# Side-chain swaps in a nanobody against a VOC domain-containing protein

The target is a VOC domain-containing protein from Actinomycetes: MTVHARLTTITIDCAAPKVLAQFYRDLTGWEITHSDADSAGVGDGPIQLAFQRIDGYESLRWPEDRAHAHLDLAVADVDAATERLLSLGATKPPFQPGQEEWTVLLDPEGHPFCIAKA

The starting binder is a nanobody, numbered sequentially along its chain: QVQLQESGGGLVQPGGSLRLSCAASGFTFSSYIMSWVRQAPGEGREWVSSINSDGRKTYYADSVKGRFTIARDNVKNTLYLLMDSLKSDDTAVYYCARFDKIGVTALSWGQGTQVTVSS

The two are predicted to dock like this:
């Protein structure tokens, strides 16, 4: 018997919720759902990415530190998206385990996420 | 049981060379990305180098590029780090780490081998 749960929100711990909400808005085209000093988010209606401020938050150092979860996003053109995301505050680490299939980027607080062609 | 055992560390003078080895067992070595990560006393871990599963792509931190060479032997299930032109800043415990293709995290770590560069 299936429990019919519906995913509504993925919450990411961070230091600066508004900064991350702006970054992911520019990445996804989703709308800001809420924005204050302790919490901010973006959503497309059914799904929200929320950013929760944690006092004393320390950025992950990838690939040294273990990431527990990460976002995978599809884009029309990986090279163009990468260039734009770097201008928006992303970092592209030199280690690229996805080679030609996907690209690892770090958001402005060092959270790893992956982009691949749609 | 996955095991990663580093060896080849030691005391070396600045400008010297060392070759580190990591013997792997308990998993299909040739299916995994392998990495070297180091940790100096009192500091956080620093990624050094990675090599893809078939050995054809290598990656280096800027701090070691041009001085260190990562290699793997998928027949002997061994990862290597050739360290040339060593500097005092290279003093650290060096760890072998296993990554999978899908994830962005290390799956397994070795116990480490000490490298000391001292004048």
């Amino acid at each position: 018997m299936t429990v019919h749960a519906r995913l509504t929100t993925i919450t990411i711990d961070c230091a600066a919720p508004k900064v991350l909400a702006q970054f992911y808005r520019d990445l996804t085209g989703w709308e800001i759902t809420h924005s204050d000093a302790d919490s901010a988010g973006v959503g497309d209606g059914p799904i929200q990415l929320a950013f929760q401020r944690i006092d004393g938050y320390e950025s992950l150092r990838w690939p040294e530190d273990r990431a527990h979860a990460h976002l995978d996003l599809a884009v029309a053109d990986v090279d163009a998206a990468t260039e734009r995301l770097l201008s928006l505050g992303a970092t592209k680490p030199p280690f690229q385990p996805g080679q030609e299939e996907w690209t690892v980027l770090l958001d402005p607080e060092g959270h790893p996420f992956c982009i691949a062609k749609a | 049981q996955v095991q990663l055992q580093e060896s080849g560390g030691g005391l070396v003078q600045p400008g010297g060379s060392l070759r580190l080895s990591c013997a792997a067992s308990g998993f299909t070595f040739s299916s995994y990305i392998m990495s070297w990560v180091r940790q100096a006393p009192g500091e956080g871990r620093e990624w050094v180098s990675s090599i893809n599963s078939d050995g054809r792509k290598t990656y280096y931190a800027d701090s070691v590029k041009g001085r260190f060479t990562i290699a793997r032997d998928n027949v002997k299930n061994t990862l290597y780090l050739l360290m040339d032109s060593l500097k005092s800043d290279d003093t650290a415990v060096y760890y072998c780490a296993r990554f999978d293709k899908i994830g962005v995290t290390a799956l397994s770590w070795g116990q480490g081998t000490q490298v000391t560069v001292s004048s």

All structures and effects on binding described here are computed predictions, not laboratory measurements.

## 1. K57L and T105V

What do the binder swaps K57L and T105V together do to complex formation?

Complex formation is predicted to be disfavoured. The first swap removes a positive charge from CDR2, and the second replaces a hydroxyl with a methyl group in CDR3. Neither this variant nor the starting design can be placed reliably on the target, so contacts cannot explain the result. The starting design remains the template, the best design so far and the base for the next variant.

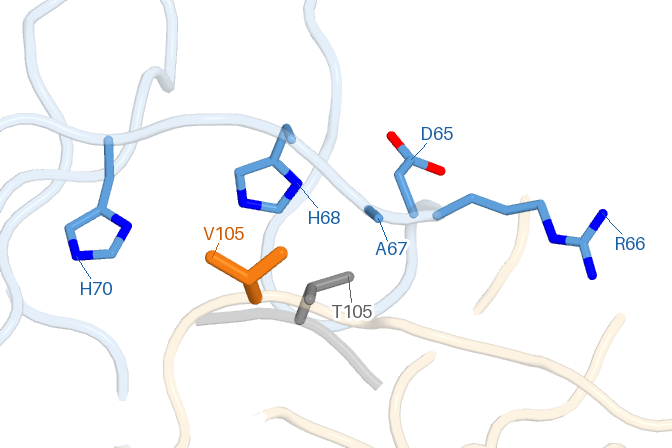
The T105V swap near target Asp65, Arg66, Ala67, His68 and His70, with the old side chain in gray, the new one in orange and target residues in blue. Here and below, any dashes link polar atoms that lie close in one sampled model; the text counts only contacts that most of the models share.

## 2. N52T

If we make N52T, do we lose predicted affinity?

No, predicted affinity stays about level. Threonine replaces the amide of Asn52 in CDR2 with a branched side chain carrying a hydroxyl, so the position stays small and polar. The binder still has no well-defined placement on the target, and the template keeps Asn52.

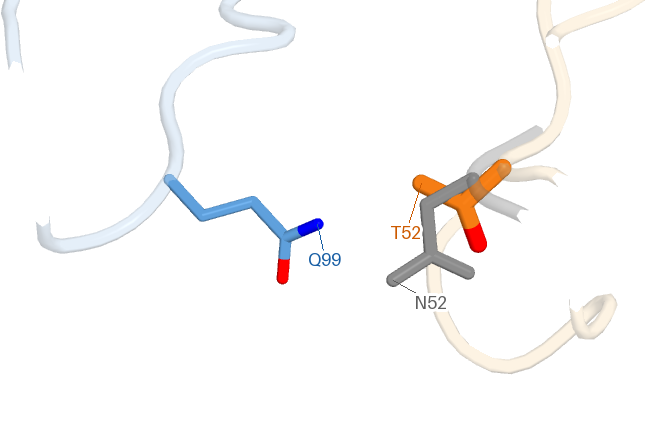
The N52T swap beside target Gln99.

## 3. V104L

Does V104L affect how the binder binds the target?

It seems to: predicted binding improves. The binder now takes up a definite position, with Leu104 in CDR3 lying against target Trp62 and His70 and forming a backbone hydrogen bond to Trp62. Leucine is one carbon larger than valine and branches farther from the backbone, which may let it reach both rings. V104L enters the template.

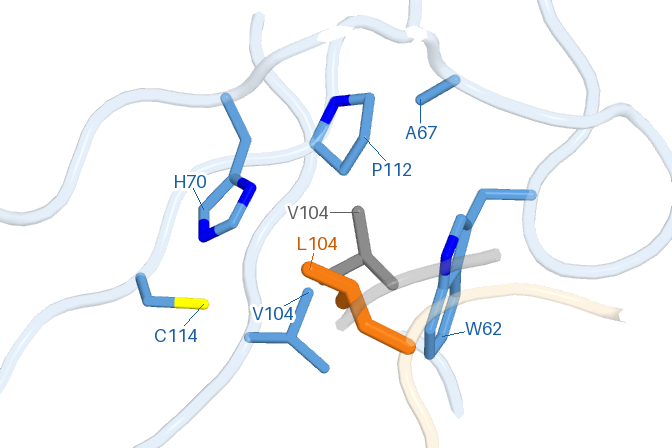
The V104L swap among target Trp62, Ala67, His70, Val104, Pro112 and Cys114.

## 4. F99P and L104V

Is the variant with F99P and L104V a weaker or stronger partner for the target?

Much weaker, according to the prediction. In the template's CDR3, Phe99 rests on target Pro63 and Phe95, while Leu104 meets target Trp62 and His70. The variant has no dependable binding geometry. Proline removes an aromatic ring and restricts the backbone, and valine undoes the previous swap. Both probably contribute, though their shares cannot be separated, and neither is kept.

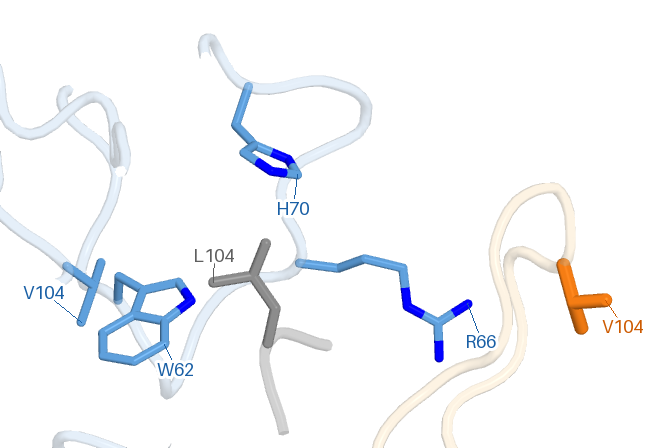
The L104V swap, with the variant laid onto the earlier design's pose, near target Trp62, Arg66, His70 and Val104.

## 5. S50P

What outcome should we expect for complex formation after S50P?

Complex formation is predicted to be strongly disfavoured. Binder Ser50, at the start of CDR2, sits against target Phe95, and with proline there the complex is no longer modelled with confidence. Proline lacks a backbone NH and may distort the strand that presents this part of the binding surface. Ser50 stays.

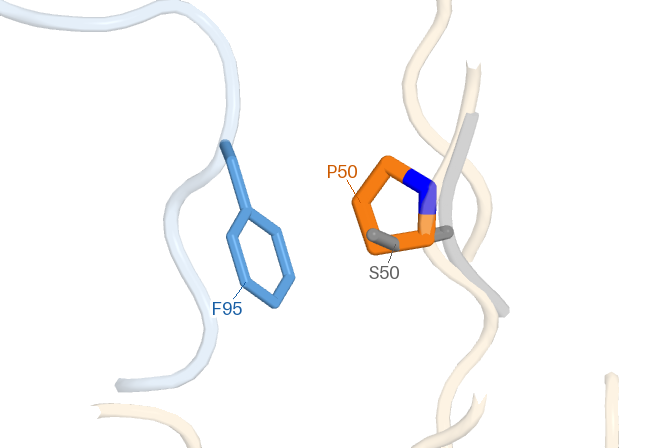
The S50P swap beside target Phe95, with the variant laid onto the earlier design's pose.

## 6. Y59K

If we make Y59K, do we lose predicted affinity?

Yes, predicted affinity falls sharply. Tyr59 in CDR2 lies against target Phe95 and Gln96 and hydrogen bonds to the Gln96 backbone. The lysine variant finds no reliable placement. A flexible, charged chain is probably a poor substitute for a flat ring against this target loop, and the template retains Tyr59.

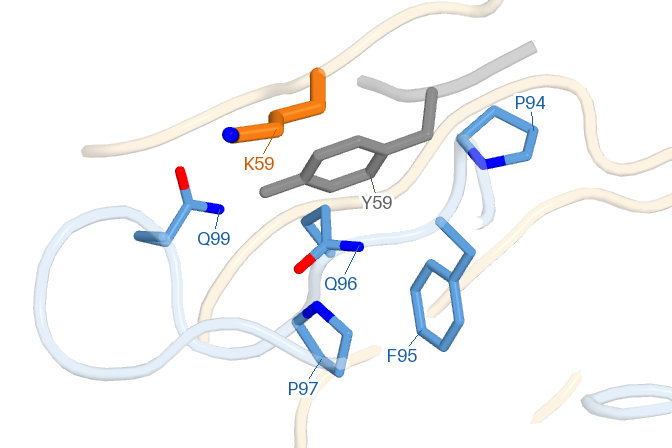
The Y59K swap beside target Pro94, Phe95, Gln96, Pro97 and Gln99.

## 7. Y59L and T105S

Do Y59L and T105S together affect how the binder binds?

They seem to: predicted binding weakens greatly. In the template, Tyr59 meets target Phe95 and Gln96, and Thr105 leans on target Arg66. The variant's position is too uncertain to assign contacts. Losing the aromatic ring is a plausible cause, but serine also removes a methyl group at binder position 105, so neither swap can be blamed alone. Both are dropped.

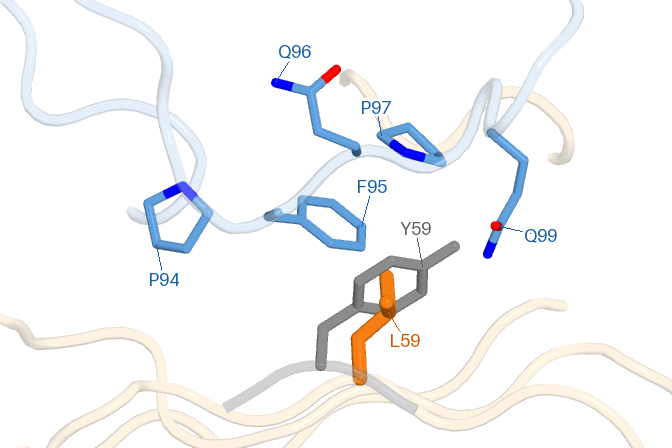
The Y59L swap facing target Pro94, Phe95, Gln96, Pro97 and Gln99.

## 8. Y59F

Is the Y59F variant a weaker or stronger partner?

Apparently neither, as predicted binding is about the same. Binder Phe59 keeps the packing against target Phe95 and Gln96 and also meets Gln99, but the hydrogen bond to the Gln96 backbone is gone. Set beside Y59K, this suggests that the ring matters more than the hydroxyl. With no clear gain, Tyr59 remains in the template.

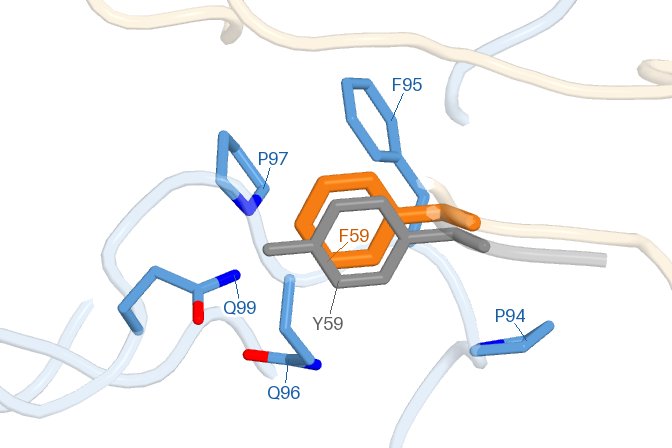
The Y59F swap alongside target Pro94, Phe95, Gln96, Pro97 and Gln99.

## 9. G103S

How does complex formation respond to G103S?

It is predicted to be strongly favoured. Gly103 in CDR3 only grazes target Trp62, Phe95 and Pro97, and Ser103 only grazes His70, so direct contact does not explain the gain.

The changes lie elsewhere. Binder Phe99 adds packing against target Trp62 and Pro97, and binder Lys101 reaches target Trp102. Meanwhile, binder Lys57 and Thr105 give up their packing against target Gln99 and Arg66, respectively. Serine is less flexible than glycine and may steady CDR3 in a shape that better fits the target's rings. G103S joins the template.

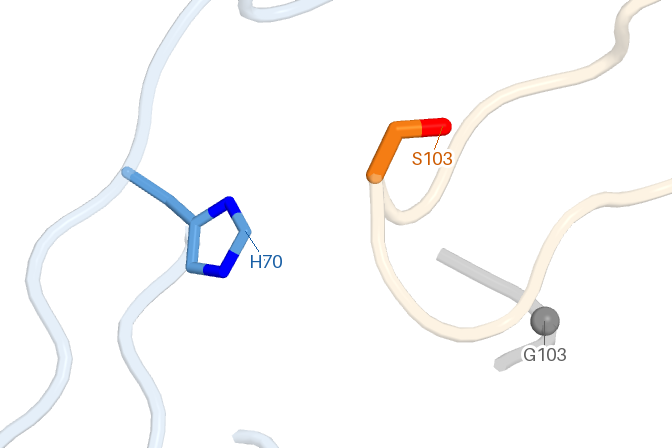
The G103S swap near target His70, with the old binder laid onto the new pose.

## 10. S103D

If we make S103D, do we lose predicted affinity?

Yes, and the predicted loss is large. Binder Ser103 brushes target His70, whereas Asp103 holds no consistent contact. Binder Lys101 leaves target Trp102 and binder Thr105 returns to target Arg66, partly reversing the rearrangement seen with serine. A carboxylate here may disturb the loop's shape or be costly to shield from water. Ser103 is kept.

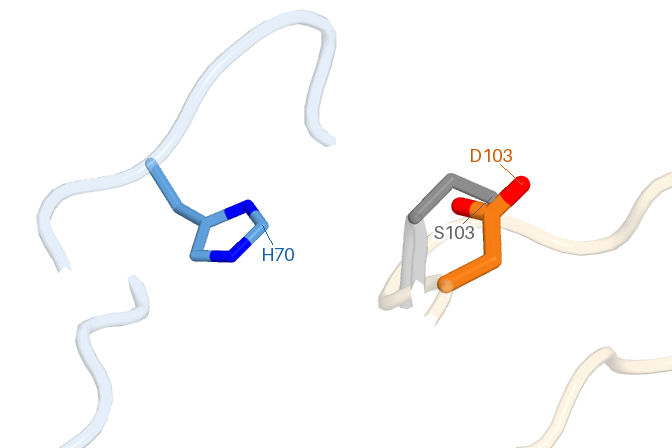
The S103D swap near target His70.

## 11. Y59L and L104W

Does combining Y59L with L104W affect binding?

It appears to: modelled binding is far weaker. The template uses Tyr59 against target Phe95 and Gln96, and Leu104 against Trp62, His70 and the target's own Val104. With both replaced, no trustworthy arrangement emerges. Tryptophan may be too bulky for the space leucine fills, and the loss of the ring at position 59 may add to the cost, but the pair isolates neither effect. The template is unchanged.

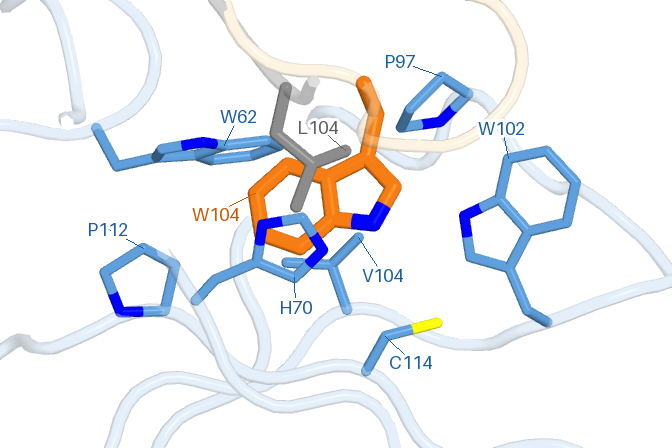
The L104W swap among target Trp62, His70, Pro97, Trp102, Val104, Pro112 and Cys114.

## 12. F99D

Does F99D make the binder a weaker or stronger partner?

A far weaker one, the prediction indicates. Binder Phe99 now nestles among target Trp62, Pro63, Phe95 and Pro97, bridging two loops. The aspartate variant cannot be positioned with confidence. A short, charged side chain probably cannot cover these largely nonpolar rings, and none of them offers a compensating charge. Phe99 stays.

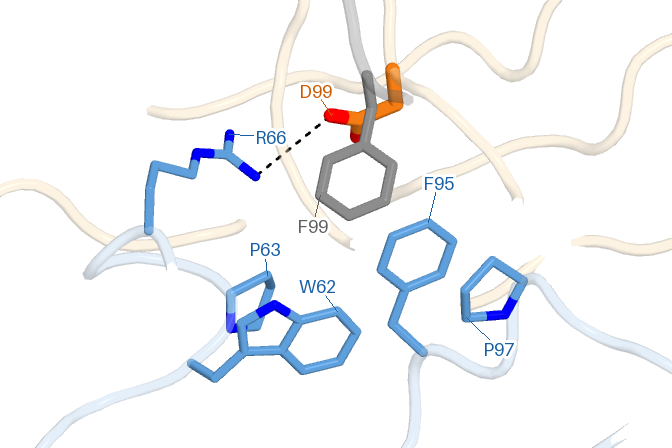
The F99D swap among target Trp62, Pro63, Arg66, Phe95 and Pro97.

## 13. N52Q and A106M

What do N52Q and A106M together do to complex formation?

Complex formation is predicted to be favoured. Binder Asn52 and Ala106 make only glancing contact with target Gln99 and Arg66, respectively. Gln52 hydrogen bonds to the backbone of target Pro97 and lies against Gln99, while Met106 in CDR3 covers target Pro63.

Nearby, binder Leu104 trades target Val104 for Trp102, binder Phe99 leaves target Pro63, and framework Arg45 loses its hydrogen bond to the backbone of target Glu64. The longer side chains may span gaps that the shorter ones leave open, though neither can take the credit alone. Both enter the template.

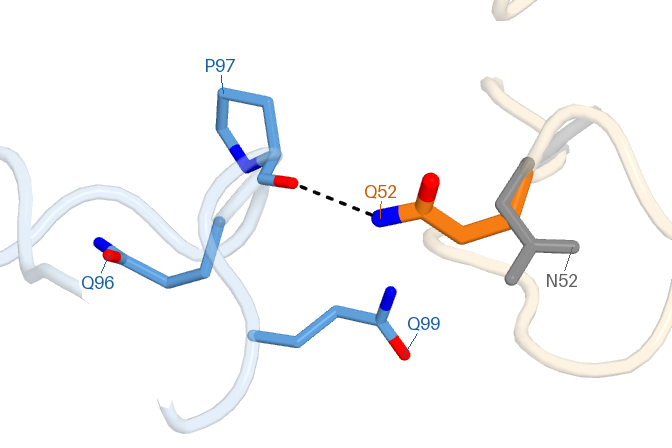
The N52Q swap beside target Gln96, Pro97 and Gln99.

## 14. Y59L and I102Q

If we make Y59L and I102Q, do we lose predicted affinity?

Yes, computed affinity falls. Binder Leu59 still meets target Phe95 and Gln96, but without tyrosine's hydrogen bond. In CDR3, Gln102 skims target His70 just as Ile102 does, and binder Gln52 gains a hydrogen bond to target Gln99. Since Y59F tolerates losing the hydroxyl, the missing ring is a likelier cause than the missing bond, although I102Q may contribute. Neither swap is carried forward.

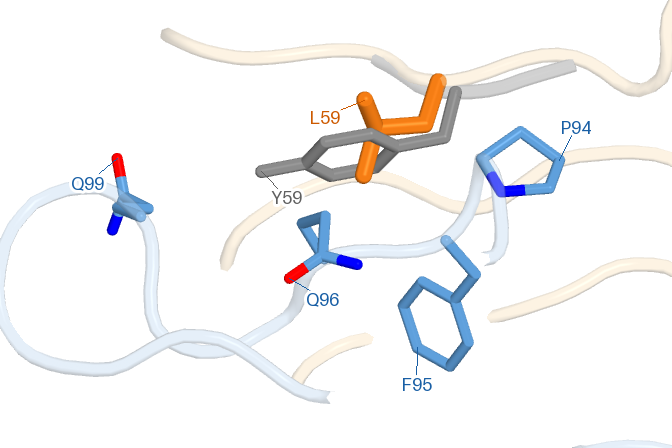
The Y59L swap next to target Pro94, Phe95, Gln96 and Gln99.

## 15. K57R

Does K57R affect how the binder binds the target?

It doesn't appear to change predicted binding strength. Lys57 in CDR2 scarcely reaches target Gln99, whereas Arg57 forms a salt bridge with target Glu100. The attraction may be offset by the cost of displacing water and ordering two flexible side chains. A new contact need not bring a gain, and the template keeps Lys57.

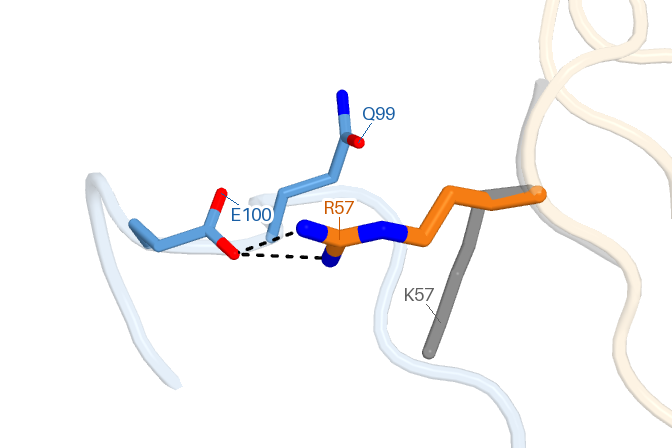
The K57R swap near target Gln99 and Glu100.

## 16. I102M

Is the I102M variant a weaker or stronger partner?

Neither, as far as the prediction shows. Binder Ile102 and Met102 both make only marginal contact with target His70. Exchanging one nonpolar side chain for another probably matters little where so little of it meets the target. Ile102 remains.

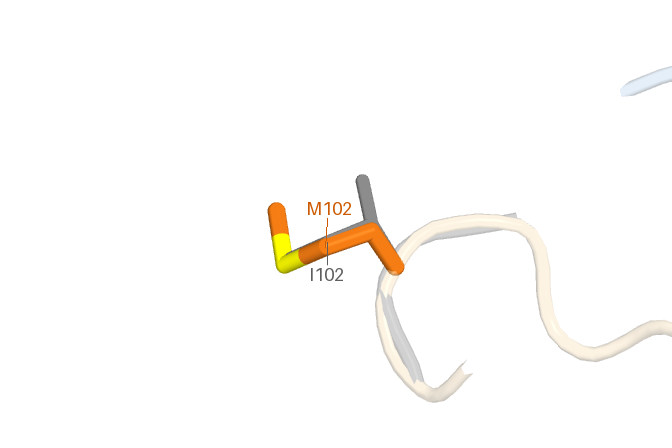
The I102M swap, with no target residue close enough to be drawn.

## 17. L104D

What outcome does L104D have for complex formation?

Complex formation is predicted to be heavily disfavoured. Binder Asp104 preserves the backbone hydrogen bond to target Trp62 but loses leucine's packing against Trp62, His70 and Trp102. That points to the side chain as the source of leucine's advantage: this ring-lined site seems to need nonpolar surface and to accommodate a carboxylate poorly. Leu104 stays.

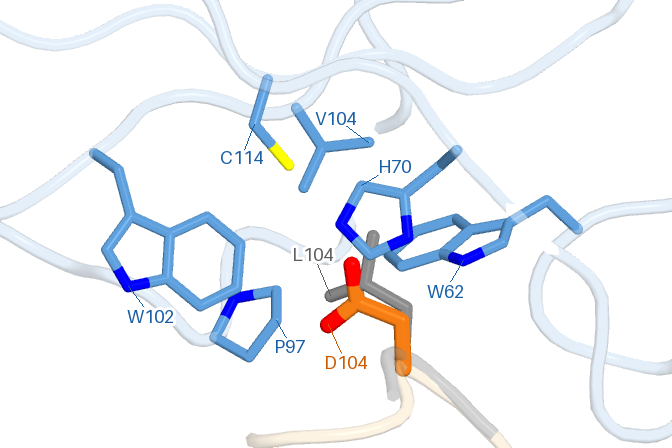
The L104D swap among target Trp62, His70, Pro97, Trp102, Val104 and Cys114.

## 18. L104Y

If we make L104Y, do we lose predicted affinity?

Yes, predicted affinity drops steeply. Binder Tyr104 keeps the backbone hydrogen bond and the packing against target Trp62, His70 and Trp102, and even adds Cys114, so its own contacts do not explain the fall. However, binder Lys101 loses its hold on target Trp102. The larger, hydroxyl-tipped ring may fit awkwardly and shift the neighbouring part of CDR3. The template keeps Leu104.

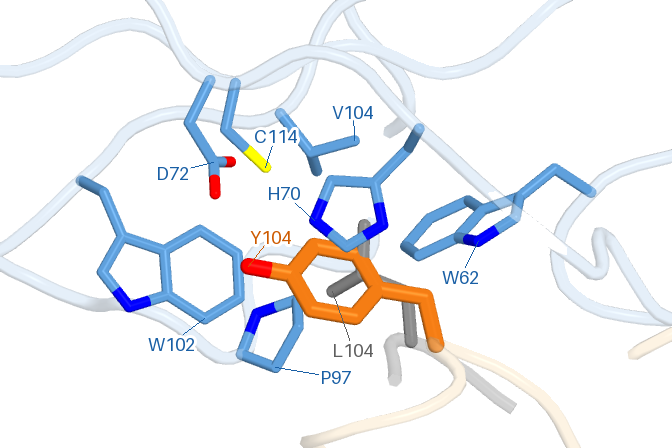
The L104Y swap among target Trp62, His70, Asp72, Pro97, Trp102, Val104 and Cys114.

## What this target wants from a binder

The best design overall is variant 13, which carries N52Q, G103S, V104L and A106M: QVQLQESGGGLVQPGGSLRLSCAASGFTFSSYIMSWVRQAPGEGREWVSSIQSDGRKTYYADSVKGRFTIARDNVKNTLYLLMDSLKSDDTAVYYCARFDKISLTMLSWGQGTQVTVSS

It is predicted to bind far better than the starting design, and its interface is modelled with confidence.

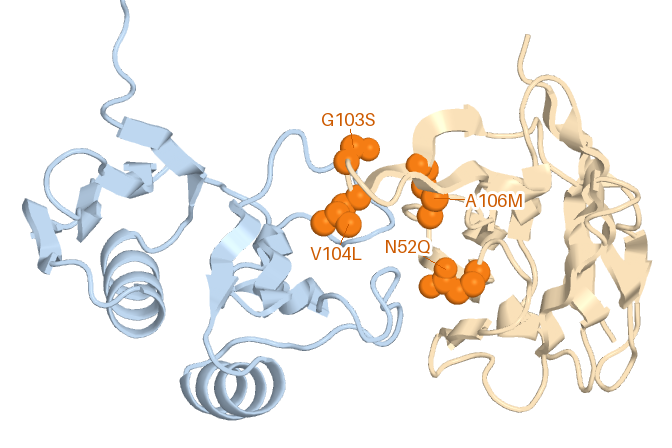
The whole final complex, with the target in pale blue, the binder in pale orange and the side chains that differ from the start as orange spheres.

The predictions favour a binder that covers the aromatic and proline rings of the target loops around Trp62 and Phe95. Binder Ile33, Trp47, Ser50, Tyr59 and Phe99 all gather around target Phe95. Framework Trp47 also lies against target Pro63, Glu64 and Pro94, and backbone hydrogen bonds link it to Glu64 and link binder Arg45 to target Arg61. Binder Lys101 rests on target Pro97 and Trp102. Ile33, Arg45, Trp47 and Lys101 are never swapped, so their importance is inferred from contacts alone.

Among the binder positions varied, the predictions favour an aromatic ring at 59, phenylalanine at 99 and a medium-sized nonpolar side chain at 104, where leucine outperforms both the smaller valine and the larger tyrosine. Serine is preferred at 103, probably for its effect on loop shape, and Gln52 and Met106 are favoured as a pair. Positions 57 and 102 tolerate conservative swaps.

The predictions argue against aspartate at 99, 103 or 104, lysine at 59 and proline at 50. Leucine at 59, proline at 99 and tryptophan at 104 are also suspect, though each appears only alongside another swap. Overall, they favour side chains whose size and shape suit the target's rings over those that merely add a contact.